The target was a lipocalin from the tick genus Rhipicephalus, and the binder was a 118-residue nanobody.

Target sequence: MHKELLLATFILYATEMLVTTHTTPPHCAHYDMKQFLNTPEAIWTYKTTYTRNLSCEMNVMESITPSEIIYKRKFVFDQIRNEVLLRGMFLGLYPERMTVMTRGGRPVCAEILLYLAGDLSCAVIKVRPIGRRAKVRIELRVRNSSVTRGTVQADCRDYFHQAAGRRLTYQEYNRGCQHAFIFSTLNVKALNE

Starting nanobody: QVQLQESGGGLVQAGGSLRLSCAGSGRLPGINAMAWFRQAPGKEREFVSSILWGDGDTVYRDSVKGRFTIARDNAANAVYLQMNSLKPEDTAVYYCAAYKGVDTADYWGQGTQVTVSS

Computed backbone of the complex, before any changes:
């Protein structure tokens, strides 16, 4: 992979984020991505506005500091269990935002926290993937304990619906997901950095 | 310091049945799921069955579907594996595991031997 092209793409994406911030009114929400992510619980992608033909996507934190998070993303694609180790970089001036890359530095996406429930159980996140054919999507993400109780806060569901607008929505999480990653004898494909 | 304890293993002829039990020595706080695994000599440990603690939903390895049944007793903090129509290839040490999360077992038992003679 050509590092100069990847770096240039990441710089252009980061510049676009800065320009967007300067051309729009300041966001009034005081949401902090770290508050949502700072948990040992798995965080499921419960619903999305754009299917990637995968299911059971979840993130598990390995470590978090004020400047970054290291986490593992797991998902099922084409009946194969996949995992990737990701690094999220926090932007000090924009606590609701995180840029995501692989452990080796390959840019993946930017994430923007649009809504965070008061009990921290769920959030609505805008995801802007890197790439020419990338489609921006809205995700409803839910901590595992809320999913297992069978409750997703109404505020999060309502906000997700509002943010999705006229877009079709898809539920990526199902009850079978609780079993999907139980275990060492299942092949899990580690994705390249 | 919760410890899981398996019991119910032994020697049985092919076609026979065994019931394995697994219980915690104390309270199992925040358990999301429990599972059975097995390991035959010289082979990797393999998944057998799992049960969600909240709603009792179950999953089975294909080779044991219809022959094995996992069940839970939330009040006793226990899980069971009823094994029917046993085959020599079911011979292994059987382990139980408990999960607070969704992908890493927090507790393991020491194992119980199941031997199925032909």
């Amino acid at each position: 992979m050509h590092k100069e092209l990847l770096l240039a793409t990441f710089i252009l994406y980061a510049t676009e984020m800065l320009v967007t911030t300067h051309t729009t009114p300041p966001h009034c929400a005081h949401y902090d991505m770290k508050q949502f992510l700072n948990t040992p619980e798995a965080i499921w992608t419960y619903k999305t506005t754009y299917t990637r033909n995968l299911s059971c996507e979840m993130n598990v934190m390995e470590s978090i500091t004020p400047s970054e998070i290291i986490y593992k993303r797991k998902f099922v694609f084409d009946q194969i269990r996949n995992e990737v180790l990701l690094r999220g970089m926090f932007l000090g001036l924009y606590p609701e935002r995180m840029t995501v890359m692989t452990r080796g530095g390959r840019p993946v996406c930017a994430e923007i926290l649009l809504y965070l429930a008061g009990d921290l159980s769920c959030a609505v996140i805008k995801v802007r993937p890197i790439g020419r054919r990338a489609k921006v999507r809205i995700e409803l993400r839910v901590r595992n304990s809320s999913v297992t109780r069978g409750t997703v806060q109404a505020d999060c569901r309502d906000y997700f619906h509002q943010a999705a607008g006229r877009r079709l929505t898809y539920q990526e999480y199902n009850r079978g997901c609780q079993h999907a990653f139980i275990f060492s004898t299942l092949n899990v494909k580690a994705l390249n950095e | 310091q919760v410890q899981l304890q398996e019991s119910g293993g032994g020697l049985v002829q092919a076609g026979g049945s065994l019931r394995l039990s697994c219980a915690g020595s104390g309270r199992l706080p925040g358990i999301n799921a429990m599972a059975w695994f097995r390991q035959a000599p010289g082979k990797e440990r393999e998944f057998v069955s799992s049960i969600l603690w909240g709603d009792g939903d179950t999953v089975y390895r294909d080779s044991v579907k219809g022959r094995f049944t996992i069940a839970r007793d939330n009040a006793a903090n226990a899980v069971y594996l009823q094994m029917n129509s046993l085959k020599p290839e079911d011979t292994a040490v059987y382990y139980c595991a408990a999960y607070k999360g969704v992908d890493t077992a927090d507790y393991w038992g020491q194992g119980t031997q199941v031997t199925v003679s032909s």

The site combined a helical stretch of the target (Arg175, Gln178, His179), the hydrophobic loop after it (Phe181 to Phe183) and a strand surface bearing Trp44 and Met58. Numbering is sequential along each chain rather than by an antibody scheme. All structures and effects on binding were computed, not measured. Each round mutated the incumbent, the best design up to then.

## Round 1: positions 52 and 57

Glycine went in place of Leu52 and glutamate in place of Asp57, both in CDR2. The leucine had rested against target Gln178 and His179, while the aspartate had a salt bridge to Arg175 and a hydrogen bond to His179. The predicted result was a large loss. No reliable pose emerged, but removing the leucine side chain may have left the helix uncovered.

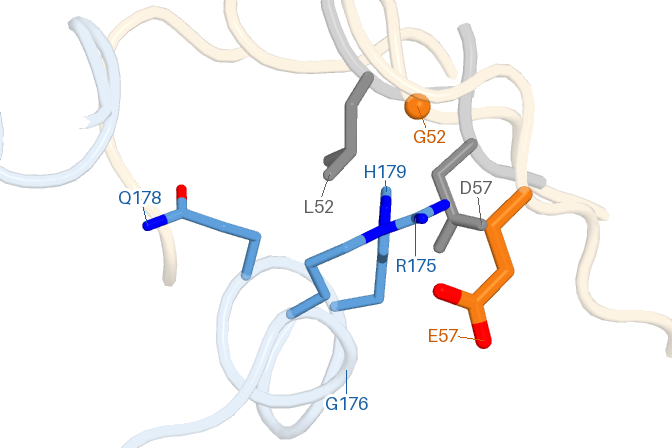
Glycine 52 and glutamate 57 near Arg175, Gln178 and His179, with old side chains gray, new ones orange and target residues blue. Here and below, any dashes link polar atoms that lie close in one sampled model; the text goes by what most predictions agree on, which may be fewer bonds.

## Round 2: positions 32, 57 and 58

The mutations were tyrosine in place of CDR1 Asn32, serine in place of Asp57 and alanine in place of Thr58. Asn32 had hydrogen-bonded to target Gln178, Asp57 had bridged Arg175 and His179, and Thr58 had only grazed His179. The computed verdict was a large loss. The complex could not be modelled with confidence, leaving the cause open.

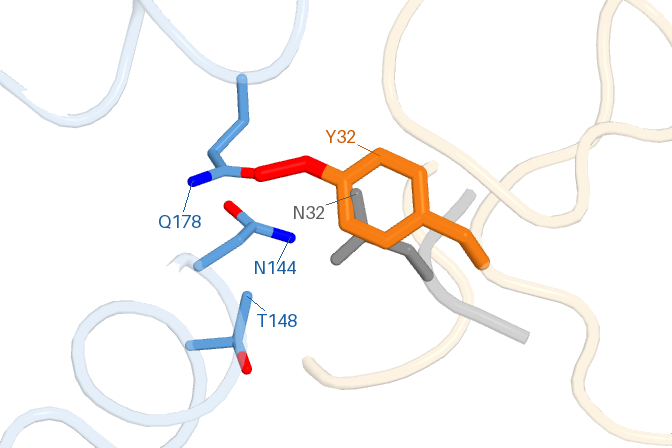
Tyrosine 32 near target Asn144, Thr148 and Gln178.

## Round 3: positions 99 and 102

CDR3 received phenylalanine in place of Tyr99, which lay against target Ile182, and proline in place of Val102, which touched Trp44 and Met58. Carrying both, the binder was predicted to bind better and became the incumbent. Phe99 kept the Ile182 contact, while Pro102 retained valine's partners and added Ala42 and Asn144. The rigid ring probably suited this largely nonpolar patch, though neither mutation was tested alone.

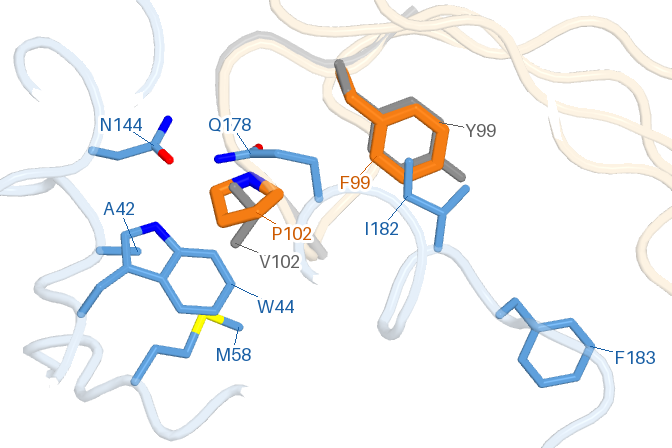
Proline 102 and phenylalanine 99 near target Ala42, Trp44, Met58, Asn144 and Ile182.

## Round 4: positions 57 and 58

Histidine went in place of Asp57, then touching target Arg175 and hydrogen-bonded to His179, and alanine in place of the peripheral Thr58. With these mutations, binding was expected to be better, and both were carried forward. His57 preserved both interactions, Ala58 stayed marginal, and binder Ser50 gained contact with Ile182. The imidazole may have offered arginine a flat face while still bonding to the helix.

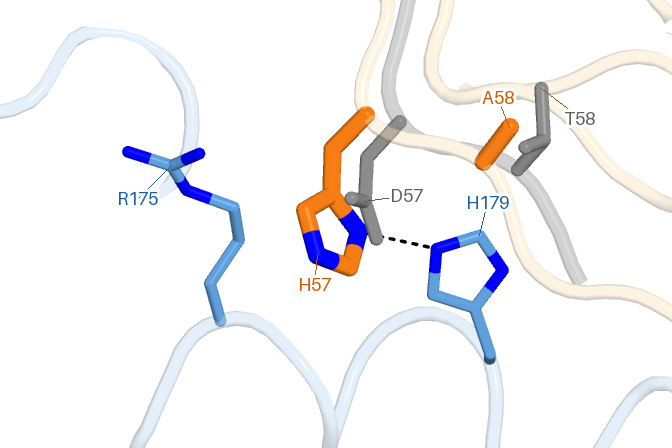
Histidine 57 and alanine 58 near target Arg175 and His179.

## Round 5: positions 52 and 99

Alanine went in place of Leu52, which covered target Arg175, Gln178 and His179, and lysine in place of Phe99, beside Ile182. Grafting these onto the incumbent greatly loosened its predicted grip. Ala52 reached only Gln178, and although Lys99 bonded to the Ile182 backbone, the pose shifted and binder Asn32 lost its hydrogen bond to Gln178. Reduced helix coverage and a charge beside the hydrophobic loop were both plausible causes.

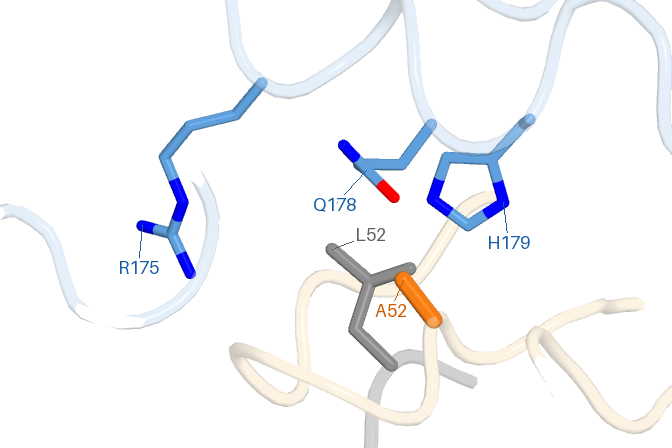
Alanine 52 near target Arg175, Gln178 and His179.

## Round 6: positions 50 and 52

The mutations were leucine in place of Ser50, which hydrogen-bonded to target His179 and touched Ile182, and threonine in place of the helix-covering Leu52. The computed call was a large loss. The binder shifted, Thr52 met only Gln178, and neither position 50 nor His57 bonded to His179 any longer. Losing that anchorage probably outweighed a new bond from Asn32 to target Thr148.

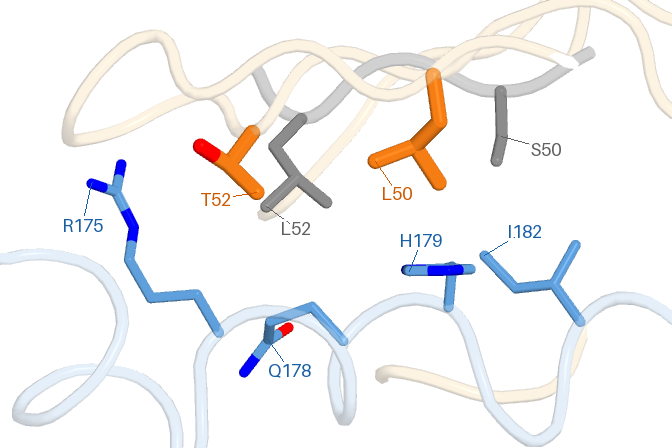
Threonine 52 and leucine 50 near target Arg175, Gln178, His179 and Ile182.

## Round 7: positions 51 and 55

Asparagine went in place of Ile51, at the fringe of target His179, and tyrosine in place of Asp55, salt-bridged to Arg175. The predicted verdict was a large loss, with no dependable pose. Tyrosine could not supply the negative charge, and asparagine may have disturbed the nanobody's core, where this isoleucine usually points.

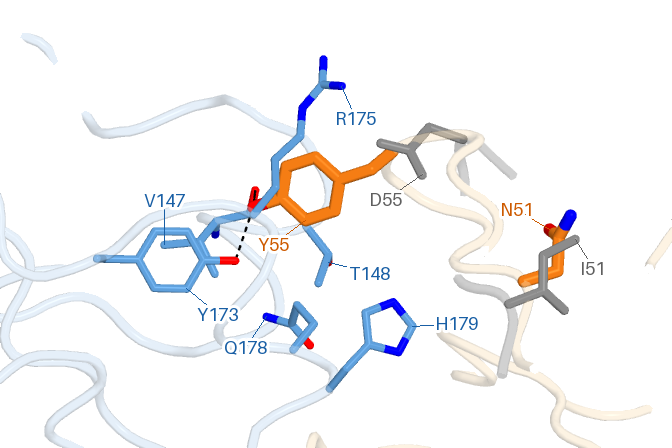
Tyrosine 55 and asparagine 51 near target Thr148, Arg175 and His179.

## Round 8: positions 32 and 52

Histidine went in place of Asn32, by then hydrogen-bonded to target Asn144 and Gln178, and isoleucine in place of Leu52 on the helix. The binder carrying them was modelled as binding worse than the incumbent. His32 bonded only to Gln178, and Ile52 kept Gln178 and His179 but not Arg175. Asparagine's amide may have been better shaped to bridge two partners.

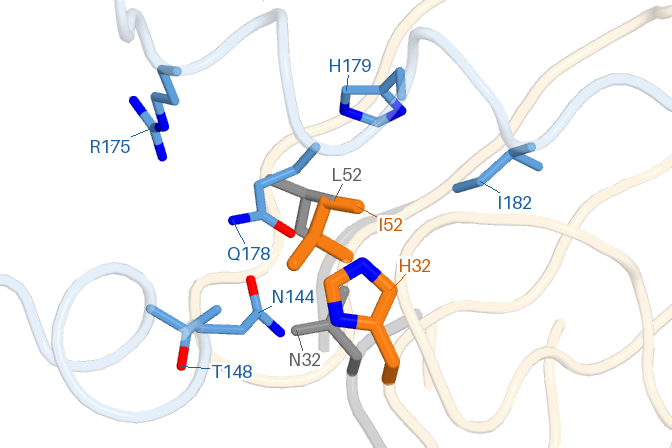
Isoleucine 52 and histidine 32 near target Asn144, Arg175, Gln178 and His179.

## Round 9: positions 50 and 57

The mutations were isoleucine in place of Ser50 and leucine in place of His57, both hydrogen-bond partners of target His179. Binding was expected to be poorer. Ile50 touched Ile182 and Leu57 touched Arg175, but neither side chain could hydrogen-bond, and the pose moved. Nonpolar contact apparently did not substitute for polar recognition of His179.

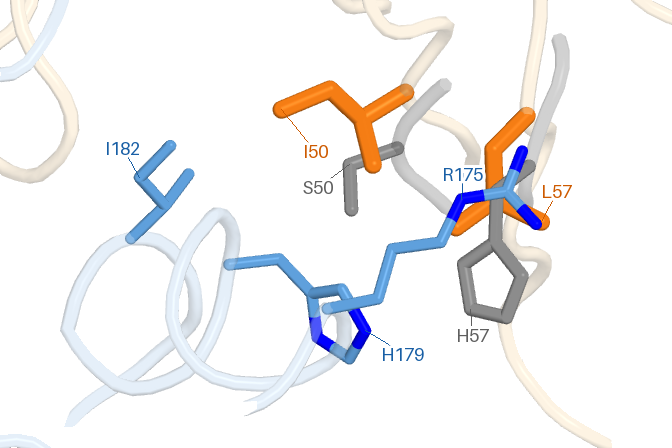
Isoleucine 50 and leucine 57 near target Arg175, His179 and Ile182.

## Round 10: positions 52, 54 and 103

Valine went in place of Leu52 on the helix, serine in place of Gly54, which had no steady contact, and glycine in place of CDR3 Asp103, which touched target Met58 and paired with Lys74. Grafting them on improved the predicted grip, giving a new incumbent. Val52 still covered Gln178 and His179, Ser54 hydrogen-bonded to the Thr148 backbone, and Gly103 made almost no contact. The new bond may have offset the lost salt bridge, but the three effects were not separated.

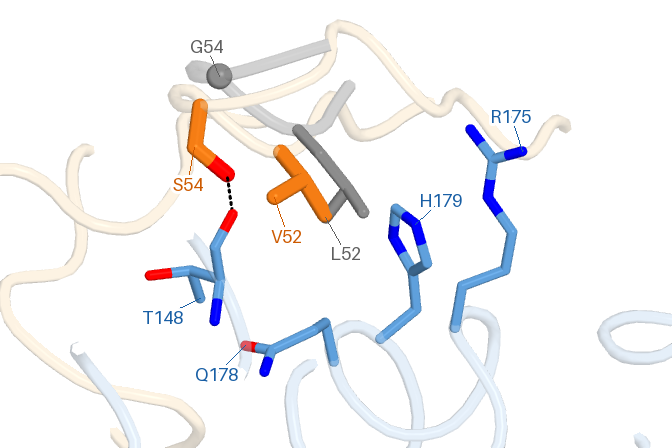
Valine 52 and serine 54 near target Thr148, Arg175, Gln178 and His179.

## Round 11: positions 55 and 57

Glutamine went in place of Asp55, salt-bridged to target Arg175, and tyrosine in place of His57, which engaged Arg175 and His179. The computed call was a large loss. Gln55 bonded to the Thr148 backbone instead, while Tyr57 lay along the helix with a backbone hydrogen bond to His179. As in round 7, removing the charge opposite Arg175 was a plausible cause.

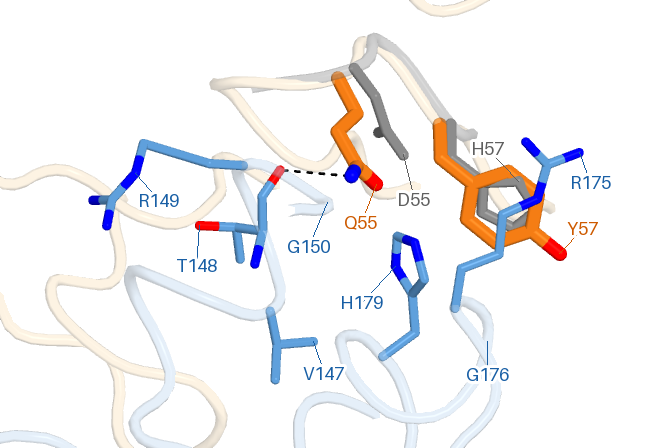
Tyrosine 57 and glutamine 55 near target Thr148, Arg175, Gly176 and His179.

## Round 12: positions 52, 99 and 102

The mutations were leucine in place of Val52 on the helix, valine in place of Phe99 beside target Ile182, and valine in place of Pro102 on the Trp44 patch. The predicted verdict was a loss. Leu52 and Val99 kept their predecessors' partners, but Val102 missed Asn144, and the bonds from binder Asn32 to Asn144 and Ser54 to Thr148 disappeared. The CDR3 rings may have helped seat the other loops.

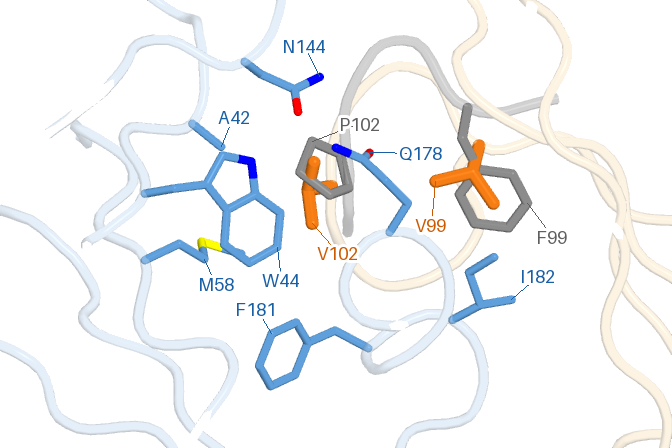
Valines 102 and 99 near target Trp44, Met58, Asn144 and Ile182.

## Round 13: positions 52 and 103

Histidine went in place of Val52, against target Gln178 and His179, and tryptophan in place of Gly103, which skimmed Phe181 and Ile182. This binder was predicted to bind far worse than the incumbent. No trustworthy pose was found, though either bulky ring could have crowded the interface.

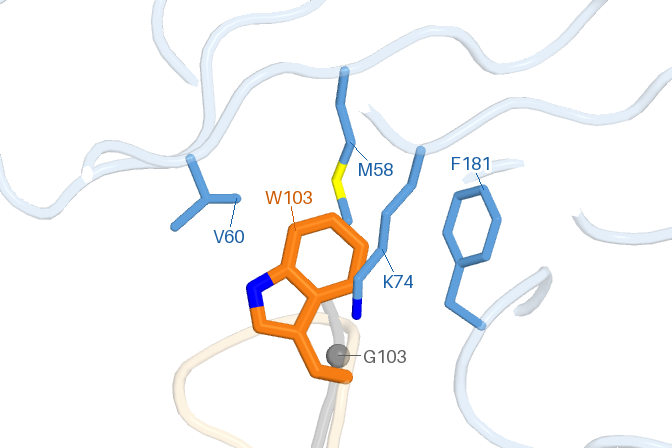
Tryptophan 103, laid onto the incumbent's pose, near target Met58, Val60, Lys74 and Phe181.

## Round 14: positions 33 and 50

Proline went in place of CDR1 Ala33, in faint contact with target Ile182, and aspartate in place of Ser50, bonded to His179. Binding was expected to be much poorer, and the placement was uncertain. Proline may have strained the backbone, or aspartate may have been too large and charged for serine's niche.

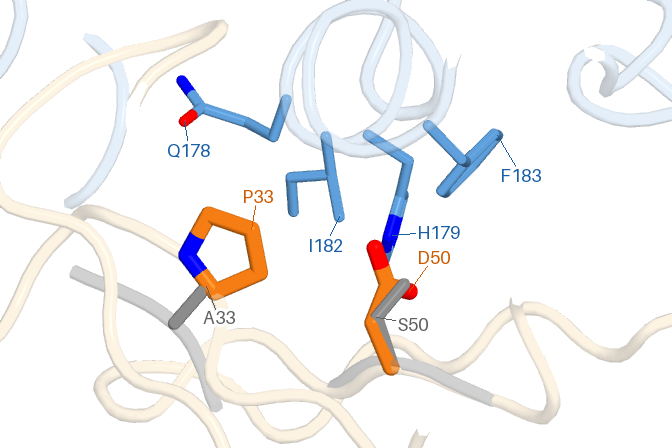
Aspartate 50 and proline 33, laid onto the incumbent's pose, near target His179 and Ile182.

## Round 15: positions 50 and 102

The mutations were methionine in place of Ser50, the partner of target His179, and valine in place of Pro102 on the Trp44 patch. Grafting them on sharply loosened the predicted grip, leaving no credible pose. Valine 102 had been compatible with a defined complex before, so suspicion fell more on methionine.

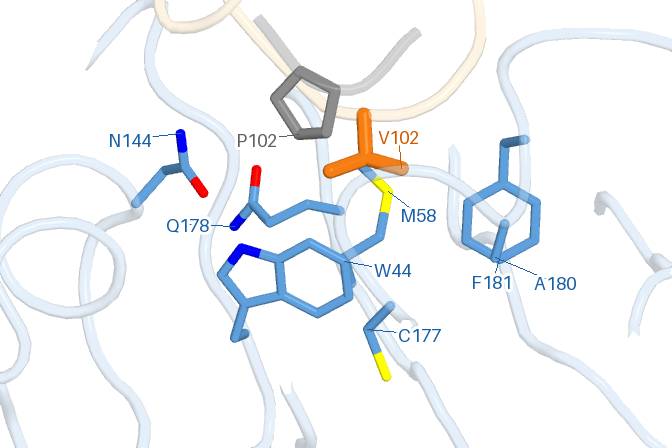
Valine 102 near target Trp44, Met58 and Asn144.

## Round 16: positions 99 and 103

Alanine went in place of Phe99, against target Ile182, and methionine in place of the barely engaged Gly103. The computed call was a loss. Met103 reached target Met58, Val60 and Lys74, and Ala99 still touched Ile182, but framework Phe47 no longer did. Thinner coverage of Ile182 may have outweighed the added contacts.

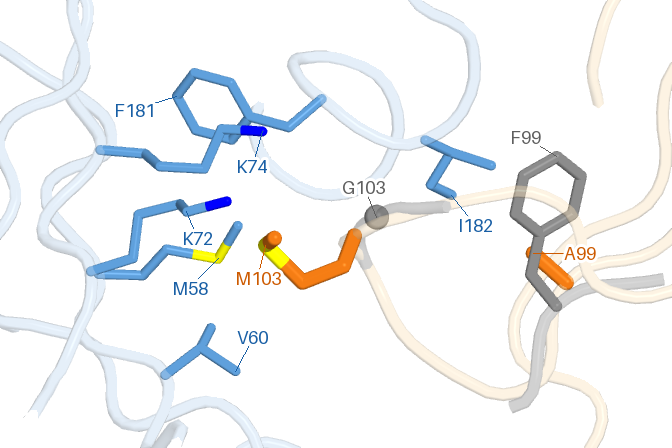
Methionine 103 and alanine 99 near target Met58, Val60, Lys74 and Ile182.

## Round 17: positions 50 and 51

Asparagine went in place of Ser50, bonded to target His179, and leucine in place of Ile51, which scarcely reached it. The predicted verdict was a large loss, without an interpretable pose. Every larger residue tried at position 50 had accompanied a loss, suggesting that polarity alone was insufficient there.

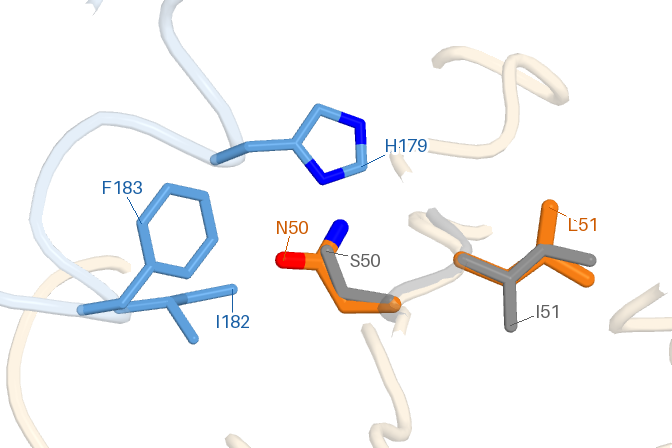
Asparagine 50 and leucine 51, laid onto the incumbent's pose, near target His179, Ile182 and Phe183.

## Round 18: positions 32 and 58

Tyrosine went in place of Asn32, which bridged target Asn144 and Gln178, and tryptophan in place of the marginal Ala58. Carrying both, the binder was predicted to bind far worse. Tyr32 bonded to Gln178 but not Asn144, Trp58 remained peripheral, and the Ser54 bond to Thr148 vanished. The larger residue at 32 may have unsettled neighboring contacts.

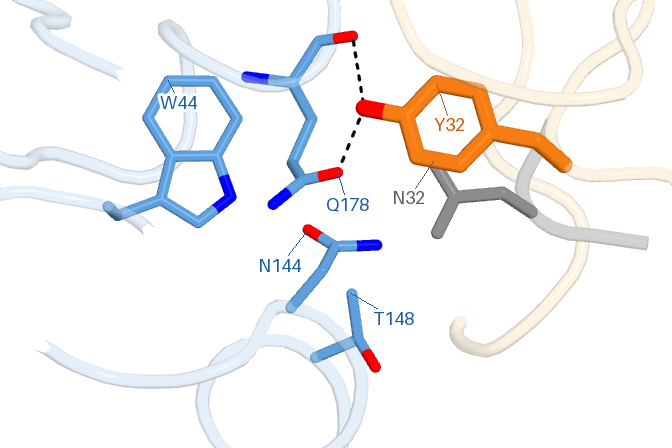
Tyrosine 32 near target Trp44, Asn144, Thr148 and Gln178.

## Final design and target preferences

The best design came from round 10. It had a confidently modelled interface and was predicted to bind far better than the start, with Val52, Ser54, His57, Ala58, Phe99, Pro102 and Gly103 as its new residues.

Final nanobody: QVQLQESGGGLVQAGGSLRLSCAGSGRLPGINAMAWFRQAPGKEREFVSSIVWSDGHAVYRDSVKGRFTIARDNAANAVYLQMNSLKPEDTAVYYCAAFKGPGTADYWGQGTQVTVSS

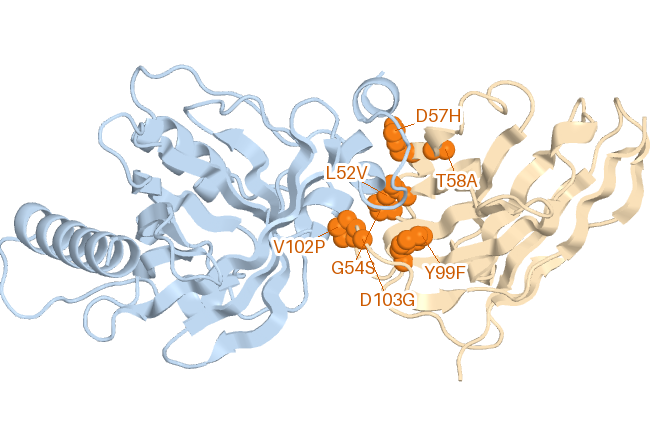
The final complex, with the target pale blue, the binder pale orange and side chains differing from the start as orange spheres.

Because mutations always came in groups, individual preferences remained inferences. Around the target's helix, the predictions favored precise polar contacts: small Ser50 and His57 bonding to His179, acidic Asp55 opposite Arg175, Asn32 bridging Asn144 and Gln178, and Ser54 reaching the Thr148 backbone. A medium aliphatic residue at 52 covered Gln178 and His179, with Val59 alongside.

On the nonpolar surfaces, they favored Phe99 and framework Phe37 and Phe47 around target Ile182, and Pro102 against Trp44 and Met58. The salt bridge from position 103 appeared dispensable. They disfavored enlarging positions 32, 50 or 103, neutralizing Asp55, placing tiny or polar residues at 52, and giving up the aromatic ring at 99.